Q: What is the target?

A: An Escherichia coli protein of the ProQ/FinO family, a group known for binding RNA.

Q: The target sequence is: MSTSLKHKQMMEEVIVFLCSRFPKAFSQERSGIRPLKKDILEDIIHELGHDGFRYPVRRALIYYQTRQHYLLKIIRGKWRRDLYGNRIALITQCEKDYAQKKLDNIIASKRLKNNQKHPPQSS

The starting minibinder is: MVEKALLEAFKKYKIDDPEFKAKLVEYVNAYLEKNKDRKISKKELRLVMAMLIDGLEYEMEKKKKKQ

Where do they meet?

A: The binder's second and third helices cover a mostly helical target surface. Target V14, F17, F53 and P56 form a hydrophobic patch, with R21 and the H46 to H50 stretch nearby. All structures and binding changes here come from computation, not laboratory measurement. Each trial is compared with the parent sequence, the best design up to that point.

Q: In the first trial, is K34R expected to increase the binder's affinity?

A: No change is expected. Binder K34 rests against target G49. Arginine keeps that contact and adds hydrogen bonds to the backbone of target H46 and E47, without evident benefit. The parent sequence stays.

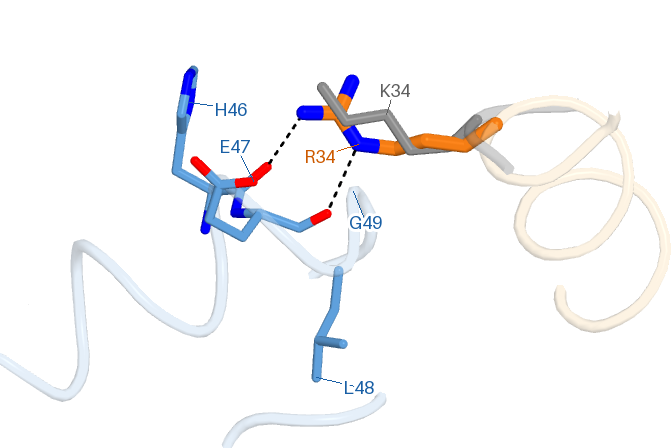
K34R beside target H46 to G49, with the old side chain gray, the new one orange and target residues blue. In every panel, a dashed line is a polar contact in that particular model; the description keeps to bonds found in a majority of the models.

Q: Might a variant with Y27L, Y31F, N35D and G55V bind more poorly?

A: Yes, far poorer binding is expected, and no reliable complex emerges. In the parent sequence, binder Y27 meets target H50, Y31 covers L48 and F53, N35 hydrogen-bonds to R21, and G55 skims G52 and P56. No replacement can be blamed individually.

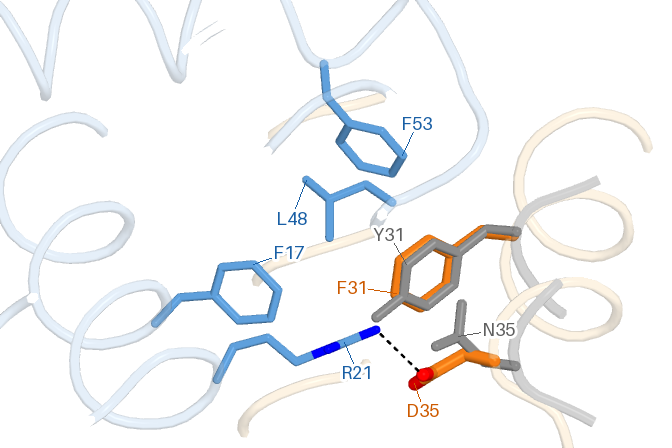
Y31F and N35D with target F17, R21, L48 and F53.

Q: What do K34E, V48A, M51E and Y58D do to complex formation?

A: It is predicted to be strongly disfavoured, with the binder's placement uncertain. The original residues contact target G49, F53, the hydrophobic patch and Y55, respectively. Burying a charge at binder position 51 is a plausible cost, though it is not isolated.

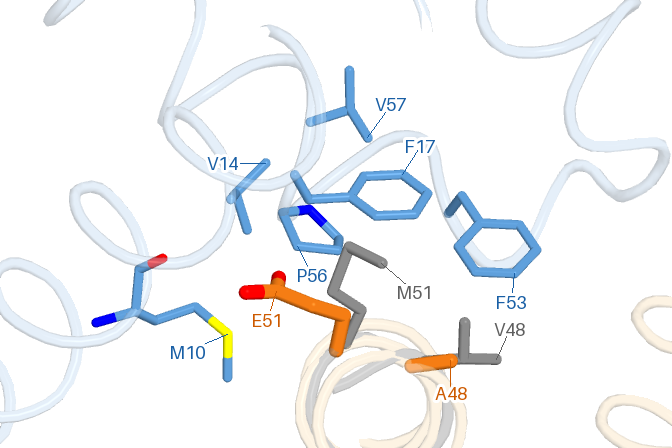
M51E and V48A, laid onto the parent sequence's pose, with target M10, V14, F17, F53, P56 and V57.

Q: M51F: good idea or bad idea for binding?

A: Bad idea; predicted binding drops. Like methionine, phenylalanine touches target V14, F17, F53 and P56, but binder N35 and R38 lose their contacts with target R21. The bulky ring may shift how the binder sits.

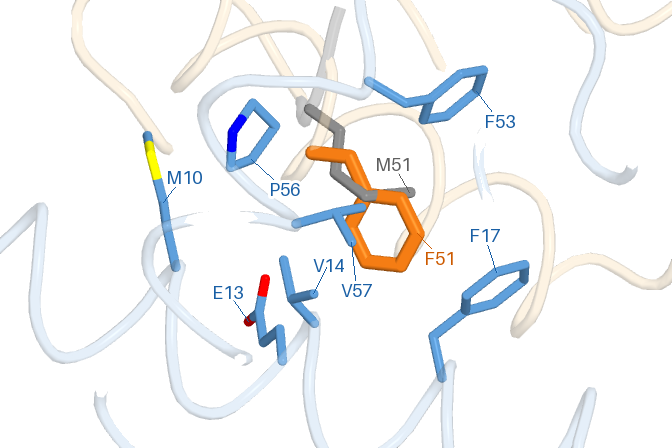
M51F among target M10, E13, V14, F17, F53, P56 and V57.

Q: Does A30L improve recognition of the target?

A: No, predicted recognition is about the same. On the binder's second helix, alanine only grazes target H50, while leucine lies against it. The fuller contact apparently adds little, and A30 stays.

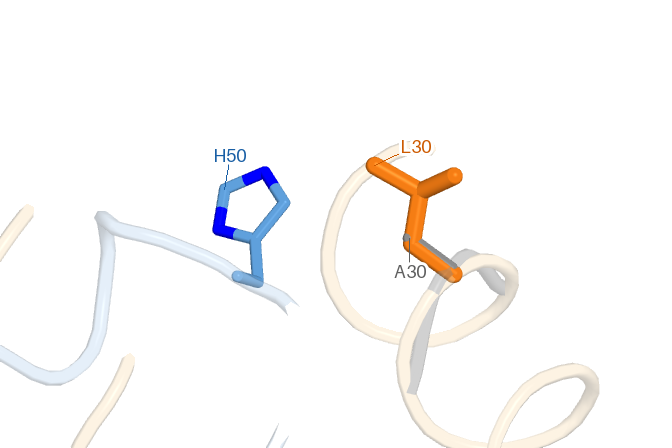
A30L next to target H50.

Q: If we make L47N, do we lose affinity?

A: No, affinity is predicted to hold, though the replacement is not adopted. Binder L47 leans on target E13 and F17, whereas the polar asparagine only brushes F17. Binder D54 gains contact with target Y55, which might compensate.

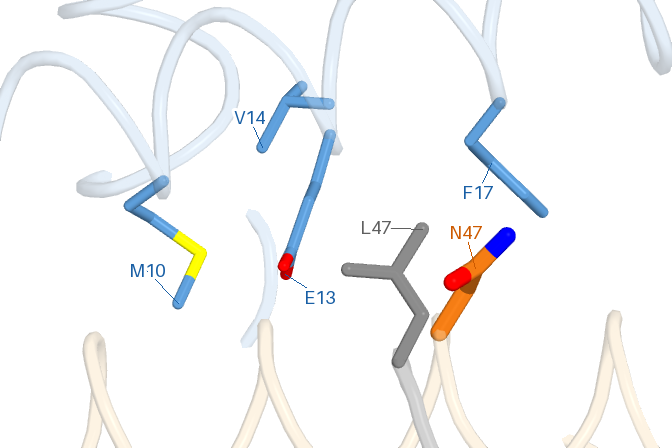
L47N with target M10, E13, V14 and F17.

Q: Is E44M expected to increase affinity?

A: Yes, an increase is expected. Glutamate on the binder's third helix lies against target F17; methionine touches both F17 and S20. An uncharged, flexible chain probably suits that aromatic ring better. Binder V48 also reaches F17, D54 meets target Y55, and N35 hydrogen-bonds to the backbone of target L48. This becomes the parent sequence.

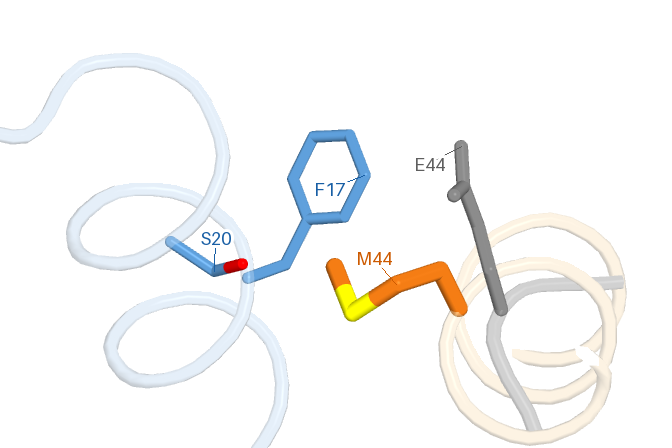
E44M beside target F17 and S20.

Q: Might the Y31F variant bind more poorly?

A: Yes, much poorer binding is expected. Binder Y31 spans target L48 and F53, but phenylalanine keeps only F53, and binder D54 leaves target Y55. The hydroxyl may help seat the ring, although no hydrogen bond from it to the target appears.

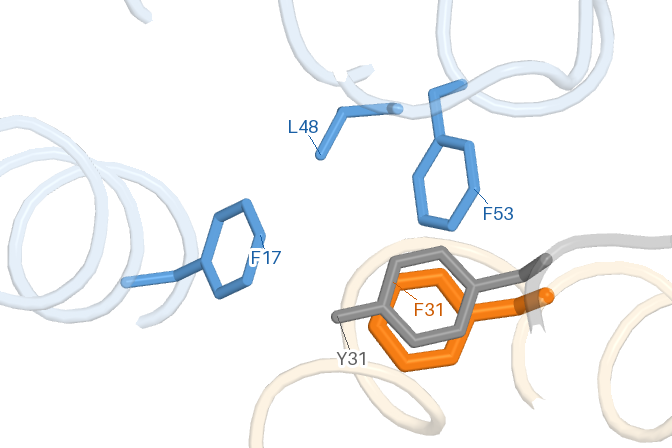
Y31F with target F17, L48 and F53.

Q: What does L47N do to complex formation now that M44 is present?

A: It is predicted to be disfavoured. Leucine's contacts with target E13 and F17 become faint, and binder V48 loses F17. The same replacement was neutral earlier, so leucine may matter more once M44 and V48 both gather around that ring.

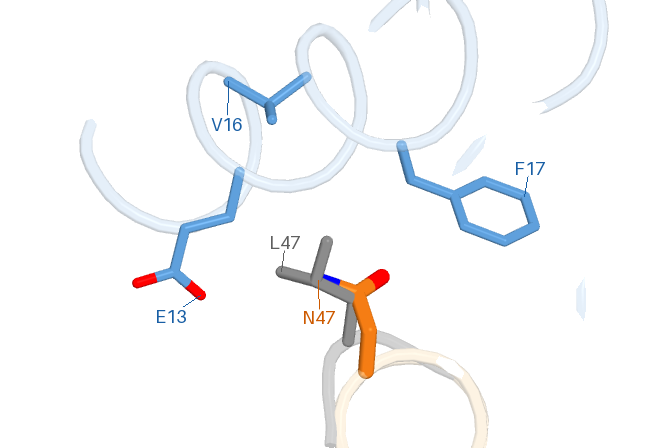
L47N with target E13, V16 and F17.

Q: A30P, M51R, L52I and D54S together: good idea or bad?

A: Bad; predicted binding drops sharply, leaving no trustworthy arrangement. In the parent sequence, binder A30 touches target H50, M51 fills the hydrophobic patch, L52 meets G52 and F53, and D54 forms a salt bridge with R59. A proline in a helix, a buried charge or the missing bridge could each contribute.

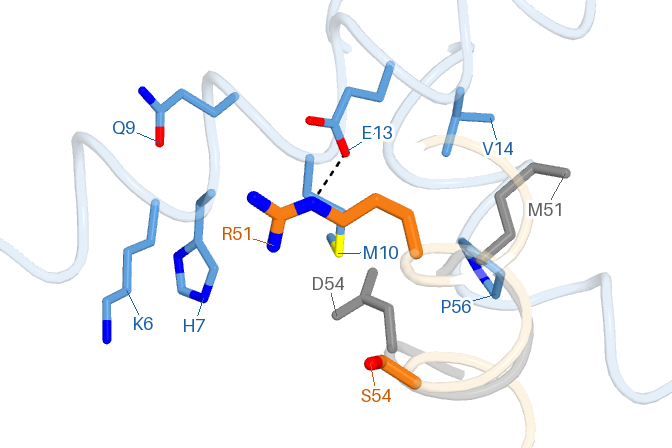
M51R and D54S with target K6, H7, Q9, M10, E13, V14 and P56.

Q: Does Y58H improve recognition?

A: No, recognition is predicted to be essentially unaffected. Either ring at binder position 58 rests against target Y55, so the smaller histidine seems sufficient. The parent sequence keeps its tyrosine.

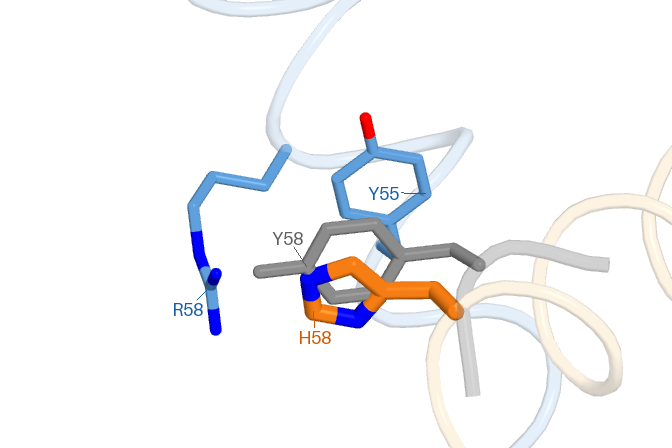
Y58H near target Y55 and R58.

Q: If we make K34L, do we lose affinity?

A: Yes, predicted affinity falls steeply. Leucine still touches target G49, but binder A30 loses target H50 and binder V48 loses target F17. Since arginine was tolerated, this position may need a long, positively charged side chain near target E47.

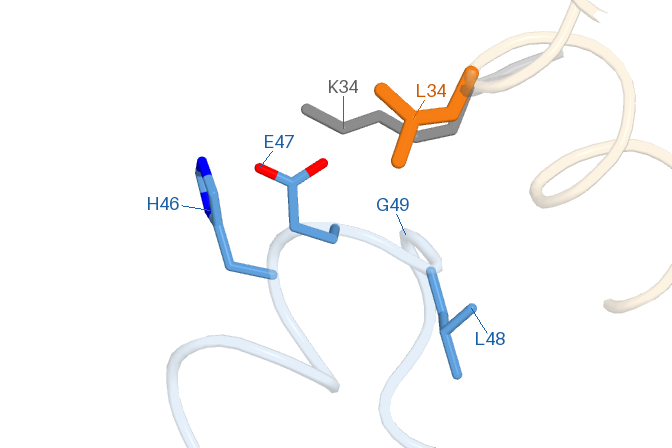
K34L beside target H46, E47, L48 and G49.

Q: Are A30S, Y31W, Y58E and E59D expected to increase affinity?

A: No, a large decrease is expected. Binder S30 has little hold on target H50. W31 keeps F53 but trades side-chain contact with L48 for a backbone hydrogen bond. Binder E58 still meets target Y55, and position 59 stays marginal. Binder V48 loses target F17, while D54 exchanges Y55 and P56 for a hydrogen bond to H7. The culprit cannot be singled out.

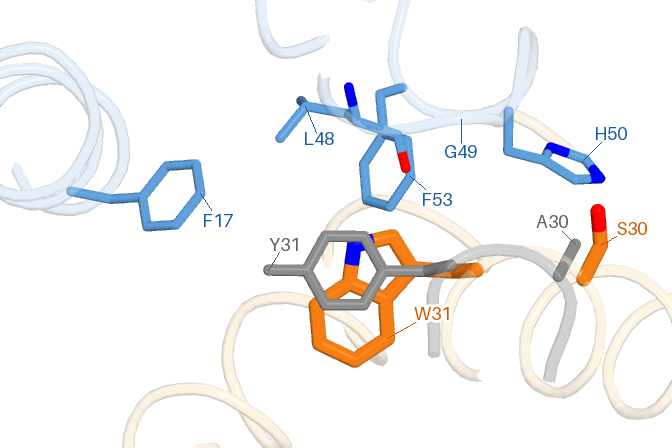
Y31W and A30S with target F17, L48, G49, H50 and F53.

Q: Might the N35Y variant bind more poorly?

A: Yes, it should bind far more poorly. Binder N35 hydrogen-bonds to the backbone of target L48, whereas tyrosine bonds to that of E47. Binder A30, Y31 and R38 lose target H50, L48 and R21, respectively, suggesting that the large ring displaces the second helix.

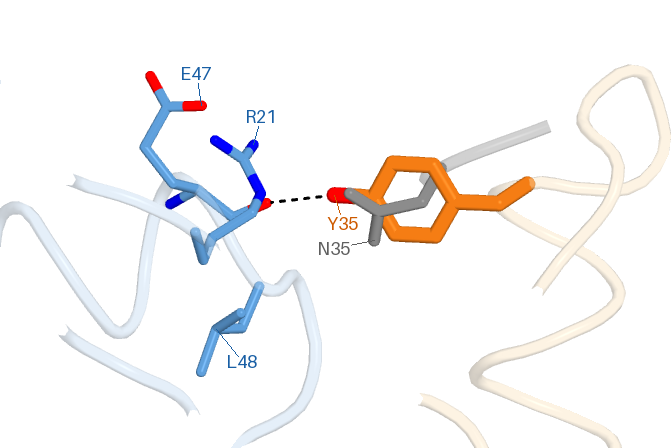
N35Y with target R21, E47 and L48.

Q: What do A30P, K34E, M44F and V48K do to complex formation?

A: It is predicted to be disfavoured. Binder F44 and K48 retain their predecessors' contacts around target F17, but P30 and E34 no longer settle against target H50 and G49. Binder Y31 shifts from target L48 to H50, and N35 loses its backbone bond. The second helix seems disturbed, though responsibility cannot be divided.

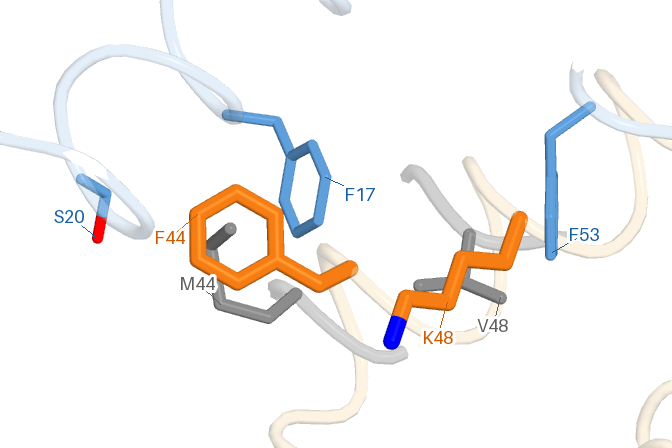
M44F and V48K with target F17, S20 and F53.

Q: M51I: good idea or bad idea?

A: Good idea; predicted affinity rises. Isoleucine touches the same target V14, F17, F53 and P56, and binder D54 loses target Y55, so the contacts do not explain the gain. A compact, branched chain may fit better than flexible methionine or bulky phenylalanine. I51 joins M44 in the parent sequence.

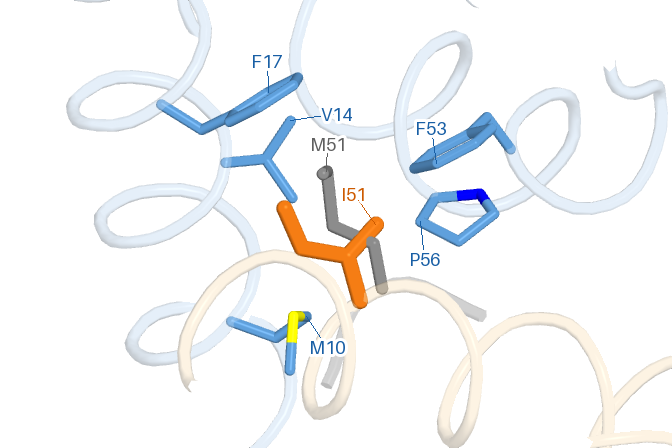
M51I among target M10, V14, F17, F53 and P56.

Q: Does G55L improve recognition?

A: No, predicted recognition worsens greatly, and the model finds no dependable binding mode. Binder G55 just skims target G52 and P56. The helices probably approach too closely there to admit a large side chain, which would also fit the earlier variant containing G55V.

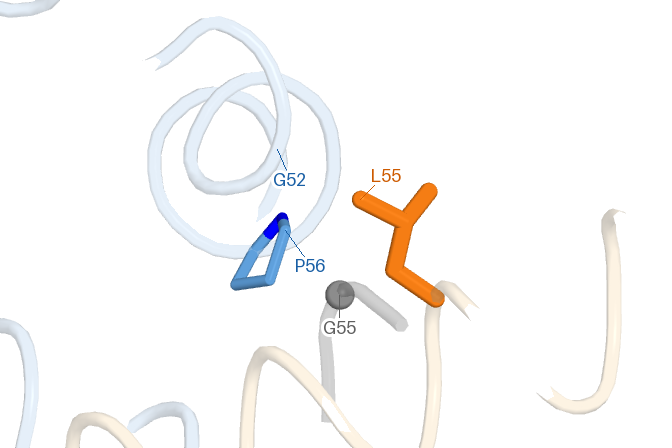
G55L facing target G52 and P56.

Q: If we make K34R, V48A, A50M and Y58H, do we lose affinity?

A: No, a gain is predicted, and this becomes the parent sequence. Where binder K34 touched only target G49, R34 also hydrogen-bonds to H46, lies along L48 and forms a salt bridge with E47. Binder M50 settles against target M10 and E13, which alanine hardly reached. A48 keeps F17 and F53, H58 keeps Y55, and binder Y31 now reaches F17. K34R and Y58H were each neutral in earlier backgrounds and the others are untested alone, so credit belongs to the combination.

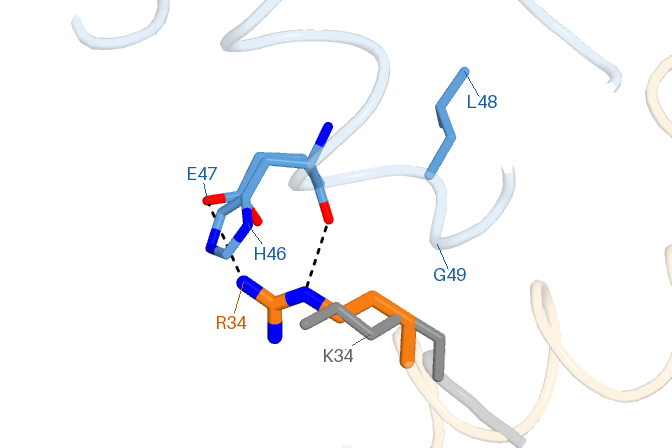
K34R with target H46, E47, L48 and G49.

Q: Which design is best overall?

A: That last variant, carrying K34R, E44M, V48A, A50M, M51I and Y58H. It is predicted to bind far better than the starting design, with a confidently modelled interface.

Its sequence is: MVEKALLEAFKKYKIDDPEFKAKLVEYVNAYLERNKDRKISKKMLRLAMMILIDGLEHEMEKKKKKQ

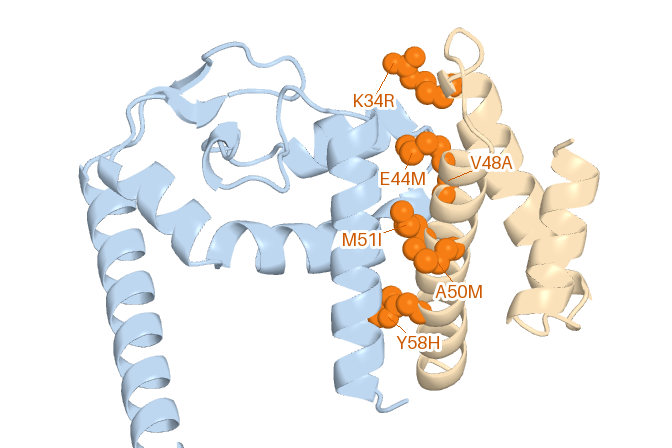
The whole final complex, with the target pale blue, the binder pale orange and side chains that differ from the start as orange spheres.

Q: What does this target want from a binder?

A: The predictions favour hydrophobic cover over target V14, F17, F53 and P56: isoleucine at binder position 51, methionine at 44 and, alongside it, leucine at 47. Binder L52, A48 and M50 complete that surface in the best design, although their separate contributions are unknown.

Along target H46 to H50, they favour tyrosine at binder position 31, lysine or arginine at 34, and a small hydrogen-bonding asparagine at 35. Binder position 58 accepts tyrosine or histidine against target Y55.

They argue against leucine at binder positions 34 and 55, where 55 seems best left as glycine, and against phenylalanine at 31 or 51 and tyrosine at 35. Charge at 51 and proline at 30 also look risky, but appear only in combinations.